The target is a pathogenicity island protein. Its binding site is a mostly helical, strongly acidic surface with some exposed nonpolar side chains and a loop at one end.

Target sequence: MRKFKLTNEQIEFLKEMYPDNELVQQVLNSGENGVFEIDVDTKIDFMDYIEDESVYWMDKHQEGTSKTHMLESIRDDIYYQTN

The starting design is a 94-residue minibinder that meets this site with its first two helices.

Starting sequence: MDIKKAGLIISKMRRLRDILYELGFLSKEEDDEIESLIEKLKAEAESKNIKIETVLEIEKKMLEGAKEKDPKLYKSIKDTFKEMKDFLEEVAKQ

Structure prediction before any mutation:
């Protein structure tokens, strides 16, 4: 199991952007009060998903958008808390 | 250079590094070192100037982690880095 904390801003972003995504909802439902706990396989899949999404949300000039930057911050915060 | 395409290949590298670490094939120090190199590679991609030396160093460290421990993971690493090298050769033709 891997435990990490996200800010309220990061959590609200995930809820707004991915209300119907099973993997994201599994992560959001894994804990309360901004503290989450998931197994290793779920963490690997979630980190991979949000990194791919950060690339997807780059604009037509292939530059990062605010969505890209938020997704990158989520990935980075989880990495530093769990590795 | 197509930054999105490079970004997706780099994402595969990060997934493989995560797997190596969680299987116990990398120490924390080795994991952090490889992640730092991947961040450097990502910055190089954003400036449209990926250095082959960065790619080769990451590949070497990741292959050493998997060598003689997990042949499927070893092959996945080689295939991912071949994808990056092929991408860079295509870019160089333009």
């Amino acid at each position: 199991m891997r435990k990490f904390k996200l800010t309220n801003e990061q959590i609200e972003f995930l809820k707004e952007m991915y209300p119907d995504n099973e993997l994201v909802q599994q992560v959001l439902n894994s804990g309360e009060n901004g503290v989450f706990e998931i197994d290793v396989d779920t963490k690997i899949d979630f980190m991979d998903y949000i990194e791919d999404e950060s690339v997807y949300w780059m604009d037509k000039h292939q530059e990062g958008t605010s969505k890209t930057h938020m997704l990158e911050s989520i990935r980075d915060d989880i990495y530093y808390q769990t590795n | 250079m197509d930054i999105k395409k490079a970004g997706l290949i780099i994402s595969k590298m990060r997934r493989l590094r995560d797997i190596l670490y969680e299987l116990g094939f990398l120490s924390k120090e080795e994991d952090d070192e490889i992640e730092s190199l991947i961040e450097k590679l990502k910055a190089e991609a954003e400036s449209k100037n990926i250095k082959i030396e960065t790619v080769l160093e990451i590949e070497k460290k990741m292959l050493e982690g998997a060598k003689e421990k997990d042949p499927k993971l070893y092959k996945s690493i080689k295939d991912t880095f071949k994808e990056m090298k092929d991408f860079l050769e295509e870019v160089a033709k333009q």

All structures and binding outcomes here are computational predictions, and none has been measured. Mutations are always in the binder, and target residues are labelled as such. Each variant is built on, and compared with, the best design so far, called the incumbent.

## Variant 1

Q: In helix 1, R14 forms a salt bridge with target E51, R17 rests on target Y79, and E22 pairs with target R2 and K43. What does R14->K + R17->Y + E22->Q do?

A: Computed binding drops sharply, and no reliable pose emerges. Neutral glutamine cannot replace the salt bridges of E22, which may contribute, but the three effects cannot be separated.

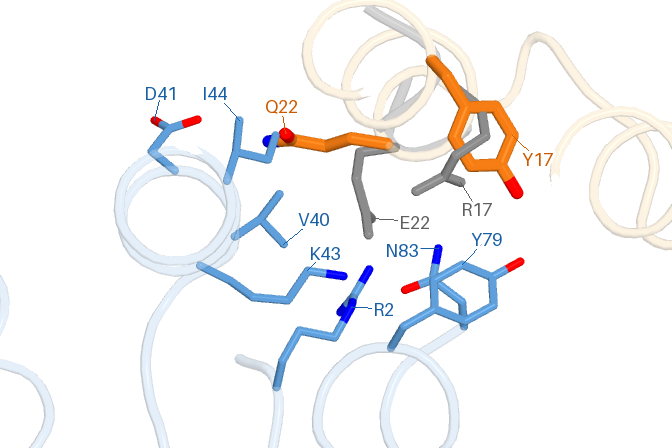
E22->Q + R17->Y overlaid on the incumbent's pose near target R2, K43 and Y79, with old side chains gray, new ones orange and target residues blue. Each close-up shows one of several predicted models, with close polar atoms joined by dashes; the description keeps to bonds found in a majority of the models.

## Variant 2

Q: S11, midway along helix 1, hydrogen-bonds to target D48 and D52 and lies against target E51. How does S11->H fare?

A: The predicted loss is large, leaving the binder's placement uncertain. A histidine ring is probably too bulky for a spot where a small hydroxyl reaches two carboxylates.

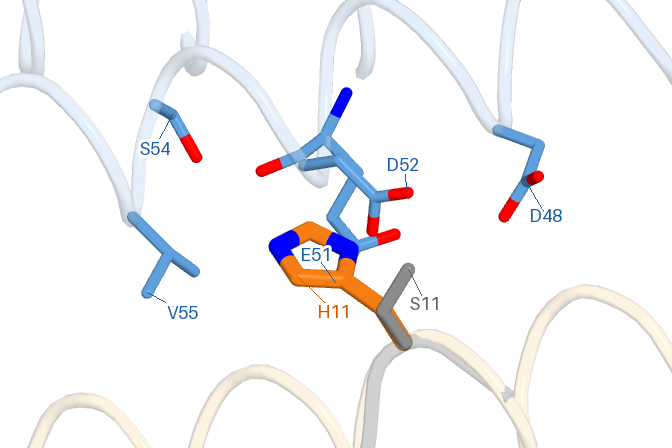
S11->H overlaid on the incumbent's pose near target D48, E51 and D52.

## Variant 3

Q: D18 in helix 1 only grazes target I44, M47 and N83. What follows from D18->L?

A: Computed binding goes up greatly, and this variant becomes the incumbent. L18 packs against target I44 and M47. Leucine likely suits this nonpolar patch because it covers it without the cost of stripping water from a charge. Among other shifts, target R75 trades its salt bridge with binder E35 for one with binder E39.

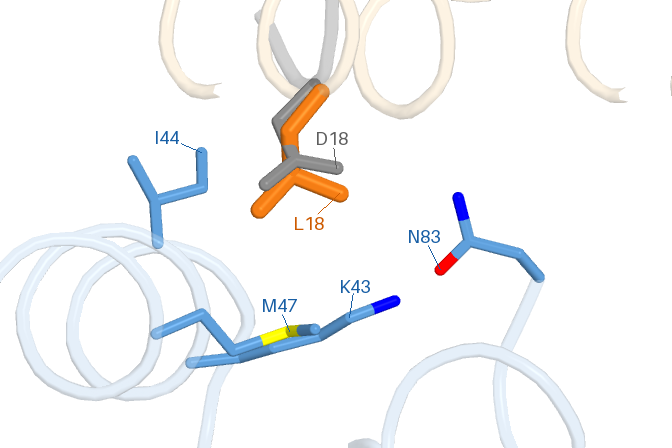
D18->L beside target I44, M47 and N83.

## Variant 4

Q: I3, at the start of helix 1, nestles against target loop residues M58 and Q62, and its backbone hydrogen-bonds to the latter. What happens with I3->Q?

A: Computed binding goes down. Q3 merely brushes target M58, and binder K4 loses its contacts with target V55 and M58. A polar side chain seems to seat this end of the helix less well.

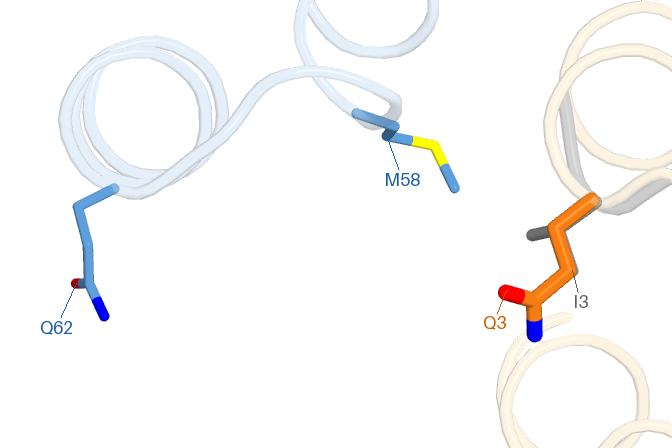
I3->Q beside target M58 and Q62.

## Variant 5

Q: G7 skims target V55, R15 forms salt bridges with target D45 and D48, and D31 in helix 2 hydrogen-bonds to target N83. What comes of G7->V + R15->Y + D31->Q?

A: A large predicted loss follows, with no dependable model of the complex. Removing the arginine's charge is one plausible cause and crowding at position 7 another, though neither is isolated here.

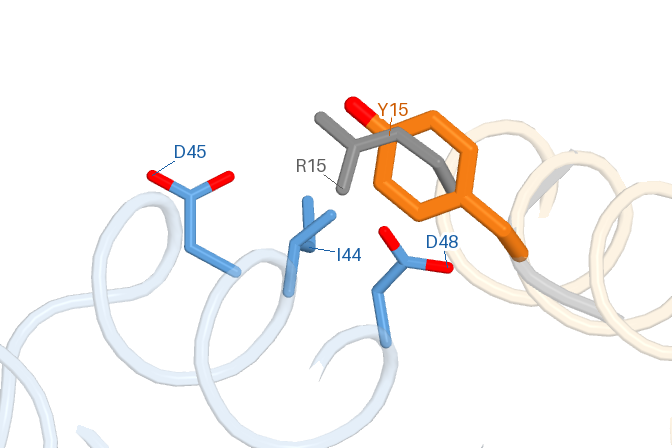
R15->Y overlaid on the incumbent's pose near target I44, D45 and D48.

## Variant 6

Q: I3 contacts target M58 and Q62, R15 pairs with target D45 and D48, and I19 leans on target I44. How does I3->L + R15->M + I19->A compare?

A: Computed binding falls steeply, and the binder cannot be placed with confidence. Methionine lacks the charge for salt bridges and alanine offers little packing surface, so several costs may add up.

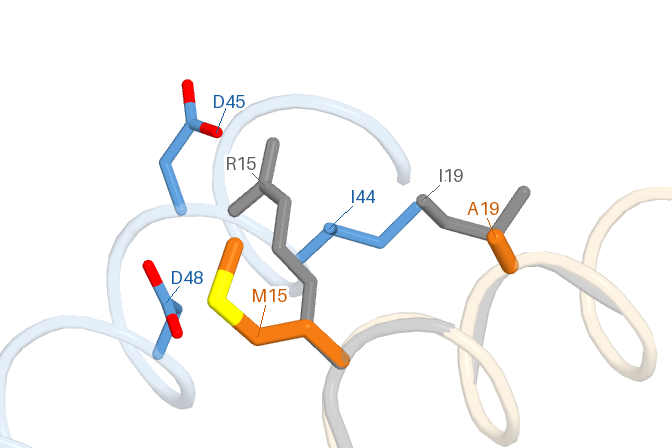
R15->M + I19->A overlaid on the incumbent's pose near target I44, D45 and D48.

## Variant 7

Q: The branched side chain of I3 touches both M58 and Q62 in the target loop. What is the effect of I3->W?

A: It brings a large predicted loss. W3 keeps the contacts with target Q62 but not with target M58, and binder K4 loses its backbone hydrogen bond to target Q62. The broad indole ring probably fits poorly, suggesting that shape matters here as well as hydrophobicity.

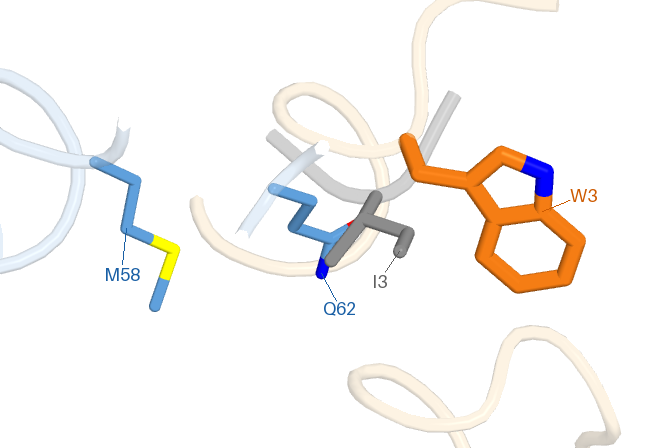
I3->W beside target M58 and Q62.

## Variant 8

Q: D2, just ahead of helix 1, makes only glancing contact with target Q62. What does D2->N change?

A: Computed binding holds about level, so the incumbent keeps D2. N2 is just as peripheral, which may explain why the charge matters little. Hydrogen bonds from the binder's M1 backbone to target Q62 and from binder S11 to target D48 register in this model, without evident benefit.

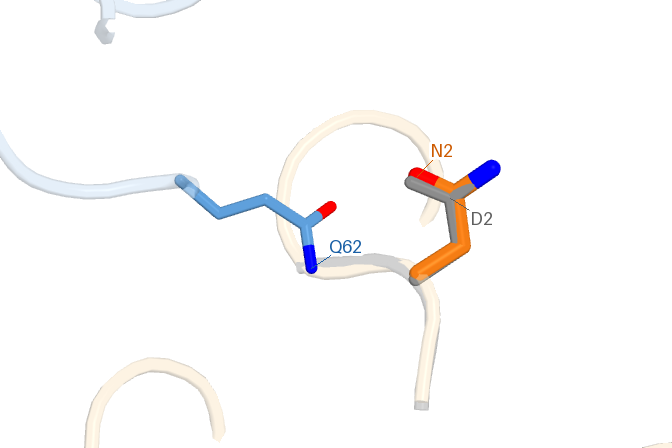
D2->N beside target Q62.

## Variant 9

Q: G7 lies lightly against target V55, I19 contacts target I44, and D31 hydrogen-bonds to target N83. Where does G7->L + I19->R + D31->F lead?

A: Computed binding goes far down, and no trustworthy pose remains. All three side chains grow, a charge arrives beside a nonpolar patch, and a hydrogen-bonding group disappears. Any of these could be responsible.

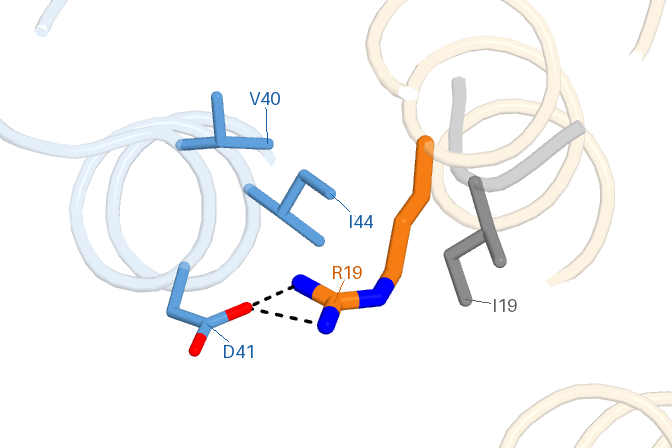
I19->R with target V40, D41 and I44.

## Variant 10

Q: R15 lies along target I44 and forms salt bridges with target D45 and D48. What does R15->Y do alone?

A: The predicted loss is severe, with the binding geometry unresolved. Tyrosine can pack but cannot balance two acids, so the positive charge likely matters. This mutation could have been enough to account for variant 5.

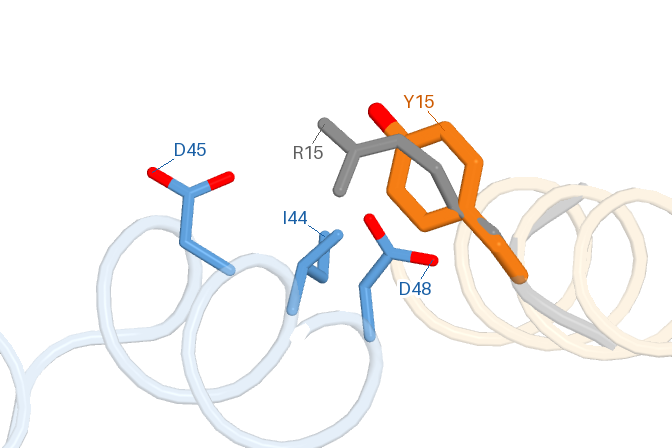
R15->Y superimposed on the incumbent's pose beside target I44, D45 and D48.

## Variant 11

Q: Along helix 1, I3 meets target M58 and Q62, G7 grazes target V55, and L18 covers target I44 and M47. What about I3->V + G7->L + L18->E?

A: Computed binding drops heavily, and the complex has no reliable arrangement. Returning an acid to the nonpolar patch is a likely cost, given variant 3. However, G7->L also appears in variant 9 and may share the blame.

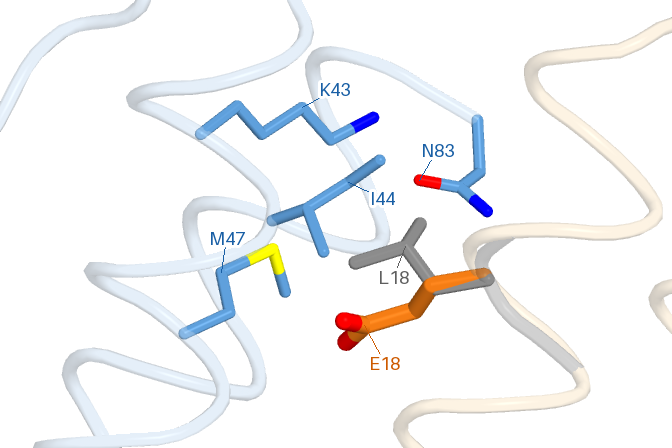
L18->E overlaid on the incumbent's pose near target I44 and M47.

## Variant 12

Q: K48 sits in a binder loop and has no lasting contact with the target. How does K48->R turn out?

A: There is a predicted gain, and R48 joins L18 in the incumbent. The arginine hydrogen-bonds to the backbone of target H61, probably helped by its longer reach and extra hydrogen-bond donors. Binder K42 also gains a salt bridge with target E51, and the binder's M1 backbone bonds to target Q62.

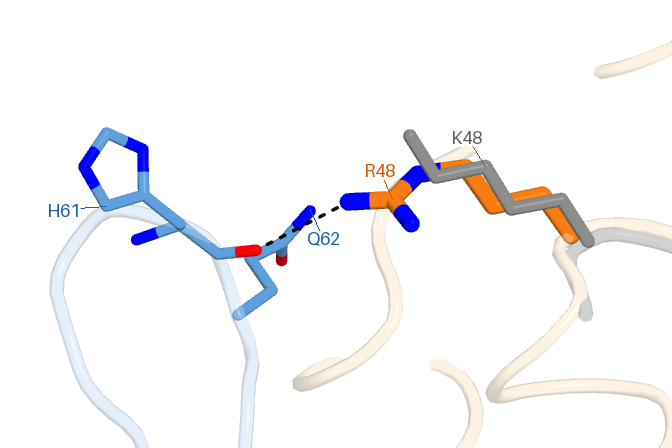
K48->R beside target H61 and Q62.

## Variant 13

Q: D31 in helix 2 hydrogen-bonds to N83, the target's last residue. What results from the charge reversal D31->K?

A: Computed binding plunges, leaving no credible pose. This spot may need a short hydrogen-bond acceptor, whereas lysine is long and its side chain only donates. A positive charge is not automatically useful against an acidic target.

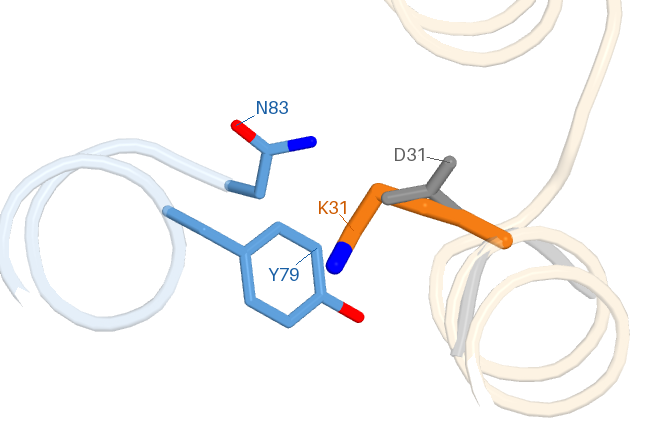
D31->K overlaid on the incumbent's pose near target Y79 and N83.

## Variant 14

Q: S11 bonds to target D48 and D52, L18 rests on target I44 and M47, and R48 reaches the backbone of target H61. What does S11->T + L18->F + R48->Y do?

A: The result is a large predicted loss and an uncertain pose. Extra bulk at positions 11 and 18 could crowd the interface, and tyrosine may not reproduce the arginine's bond. Their individual shares are unknown.

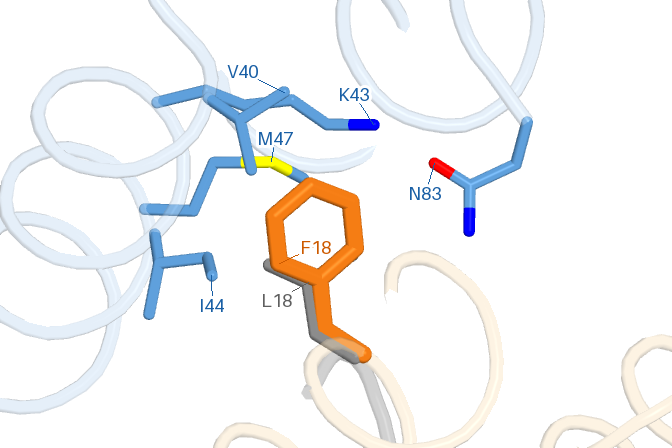
L18->F overlaid on the incumbent's pose near target K43, I44 and M47.

## Variant 15

Q: E39, within helix 2, forms a salt bridge with target R75. How does the design respond to E39->P?

A: Computed binding goes down. P39 makes no stable target contact, and binder R48 loses its bond to target H61. Proline lacks the backbone amide hydrogen that a helix relies on, so a disturbed helix may matter more than the missing salt bridge.

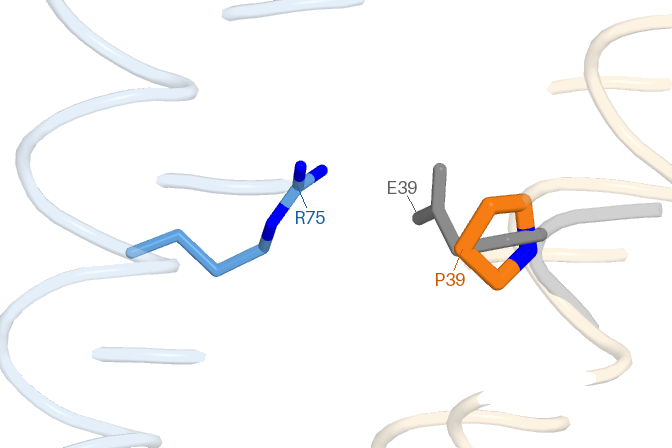
E39->P with target R75.

## Variant 16

Q: M1, the binder's first residue, hydrogen-bonds through its backbone to target Q62. What happens with M1->F?

A: A large loss is predicted. F1 has no persistent contact with the target, and the bond from binder R48 to target H61 disappears. The ring may unsettle this end of the interface, but the contacts do not explain so great a drop.

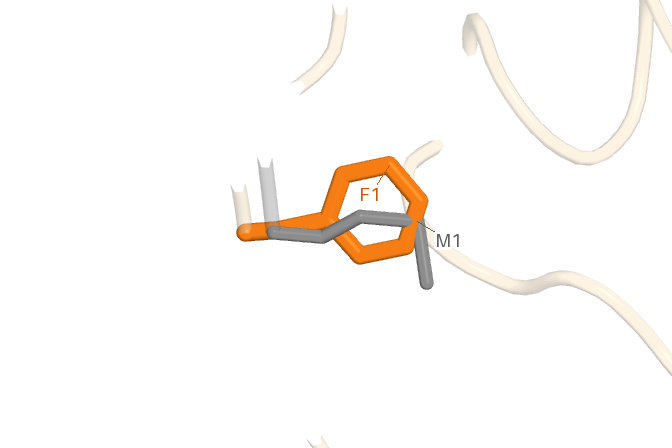
M1->F, with no target residue close enough to be drawn.

## Variant 17

Q: E22, late in helix 1, pairs with target R2 and K43 while lying against target V40 and I44. How does E22->W fare?

A: Computed binding falls a long way, and no convincing pose is found. Tryptophan removes the charge and adds bulk. Despite the nonpolar neighbours, this basic corner appears to prefer an acid, which also fits variant 1.

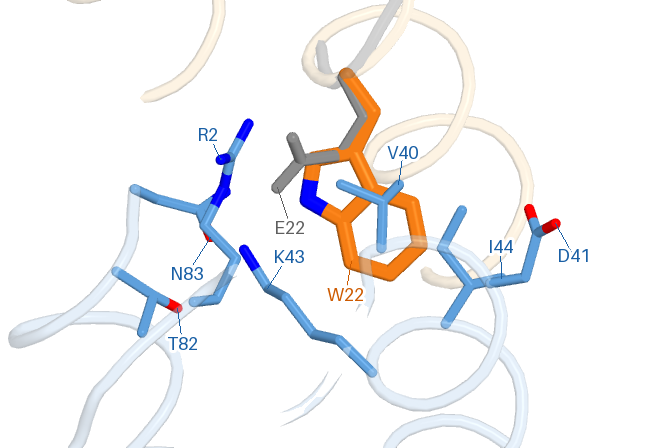
E22->W overlaid on the incumbent's pose near target R2, V40, K43 and I44.

## Variant 18

Q: I3 touches target M58 and Q62, R17 lies on target Y79, and Y21 meets target N83. What comes of I3->V + R17->H + Y21->F?

A: Computed binding rises strongly, and all three mutations enter the incumbent. Each new residue keeps its predecessor's contacts. Binder K4 adds packing against target Q62, and binder D31 gains hydrogen bonds to target Y79, while the links from binder M1 to target Q62 and binder E39 to target R75 lapse. Somewhat smaller side chains may let the helices settle more snugly, but no single mutation can be credited.

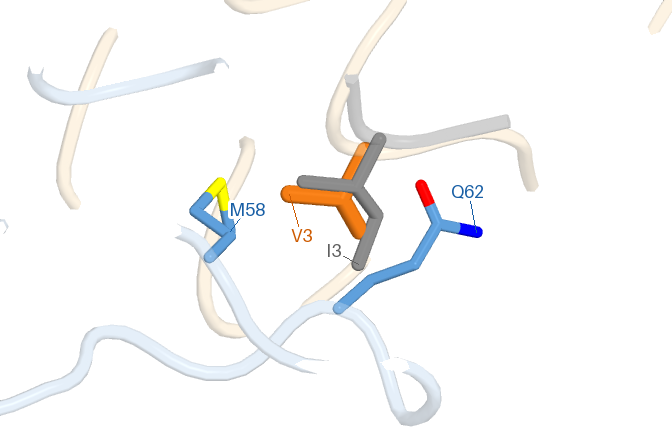
I3->V beside target M58 and Q62.

## Variant 19

Q: L18 covers target I44 and M47, F21 rests on target N83, and D31 hydrogen-bonds to target Y79 and N83. What is the effect of L18->D + F21->Y + D31->S?

A: Computed binding goes down sharply, with no dependable pose. Undoing the mutation from variant 3 is a likely contributor, and serine may be too short to maintain the bonds of D31, but the effects are mixed together.

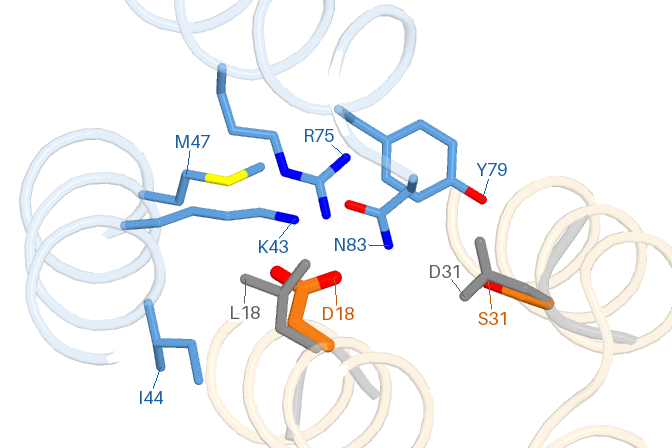
L18->D + D31->S overlaid on the incumbent's pose near target I44, M47, Y79 and N83.

## What this target wants

The best design overall is variant 18, a large predicted gain over the start. It carries I3->V + R17->H + D18->L + Y21->F + K48->R.

Final sequence: MDVKKAGLIISKMRRLHLILFELGFLSKEEDDEIESLIEKLKAEAESRNIKIETVLEIEKKMLEGAKEKDPKLYKSIKDTFKEMKDFLEEVAKQ

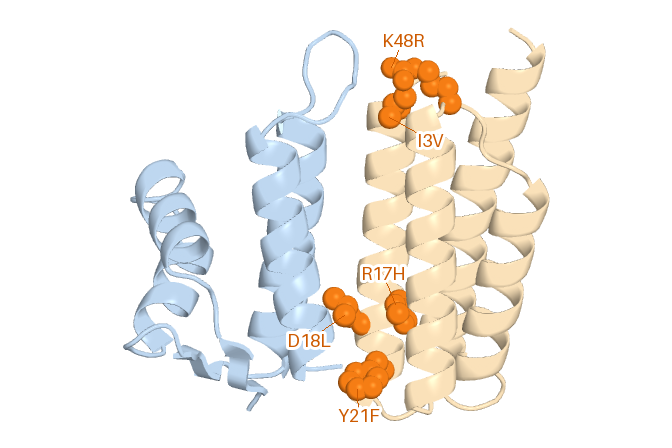
The whole final complex, with the target pale blue, the binder pale orange and side chains that differ from the start as orange spheres.

The predictions favor a first helix that matches the target's chemistry patch by patch. Leucine at position 18 covers target I44 and M47, supported by binder I19. On one side, the binder's small S11 and positive R14 and R15 meet the target's acids D45, D48, E51 and D52. On the other, binder E22 answers target R2 and K43.

At the target loop, the models prefer a compact, branched nonpolar residue at binder position 3, next to K4, and arginine at position 48, which in the final design reaches target H61 and E63. Near target Y79 and N83, they favor aspartate at position 31, along with binder H17 and F21, whose benefit is seen only in combination with V3.

The predictions argue against an acid at position 18, glutamine or tryptophan at 3, lysine at 31, proline within helix 2, and bulky rings at 1, 11, 15 or 22. Larger residues at position 7 appear only in combinations with predicted losses, so glycine remains the cautious choice there.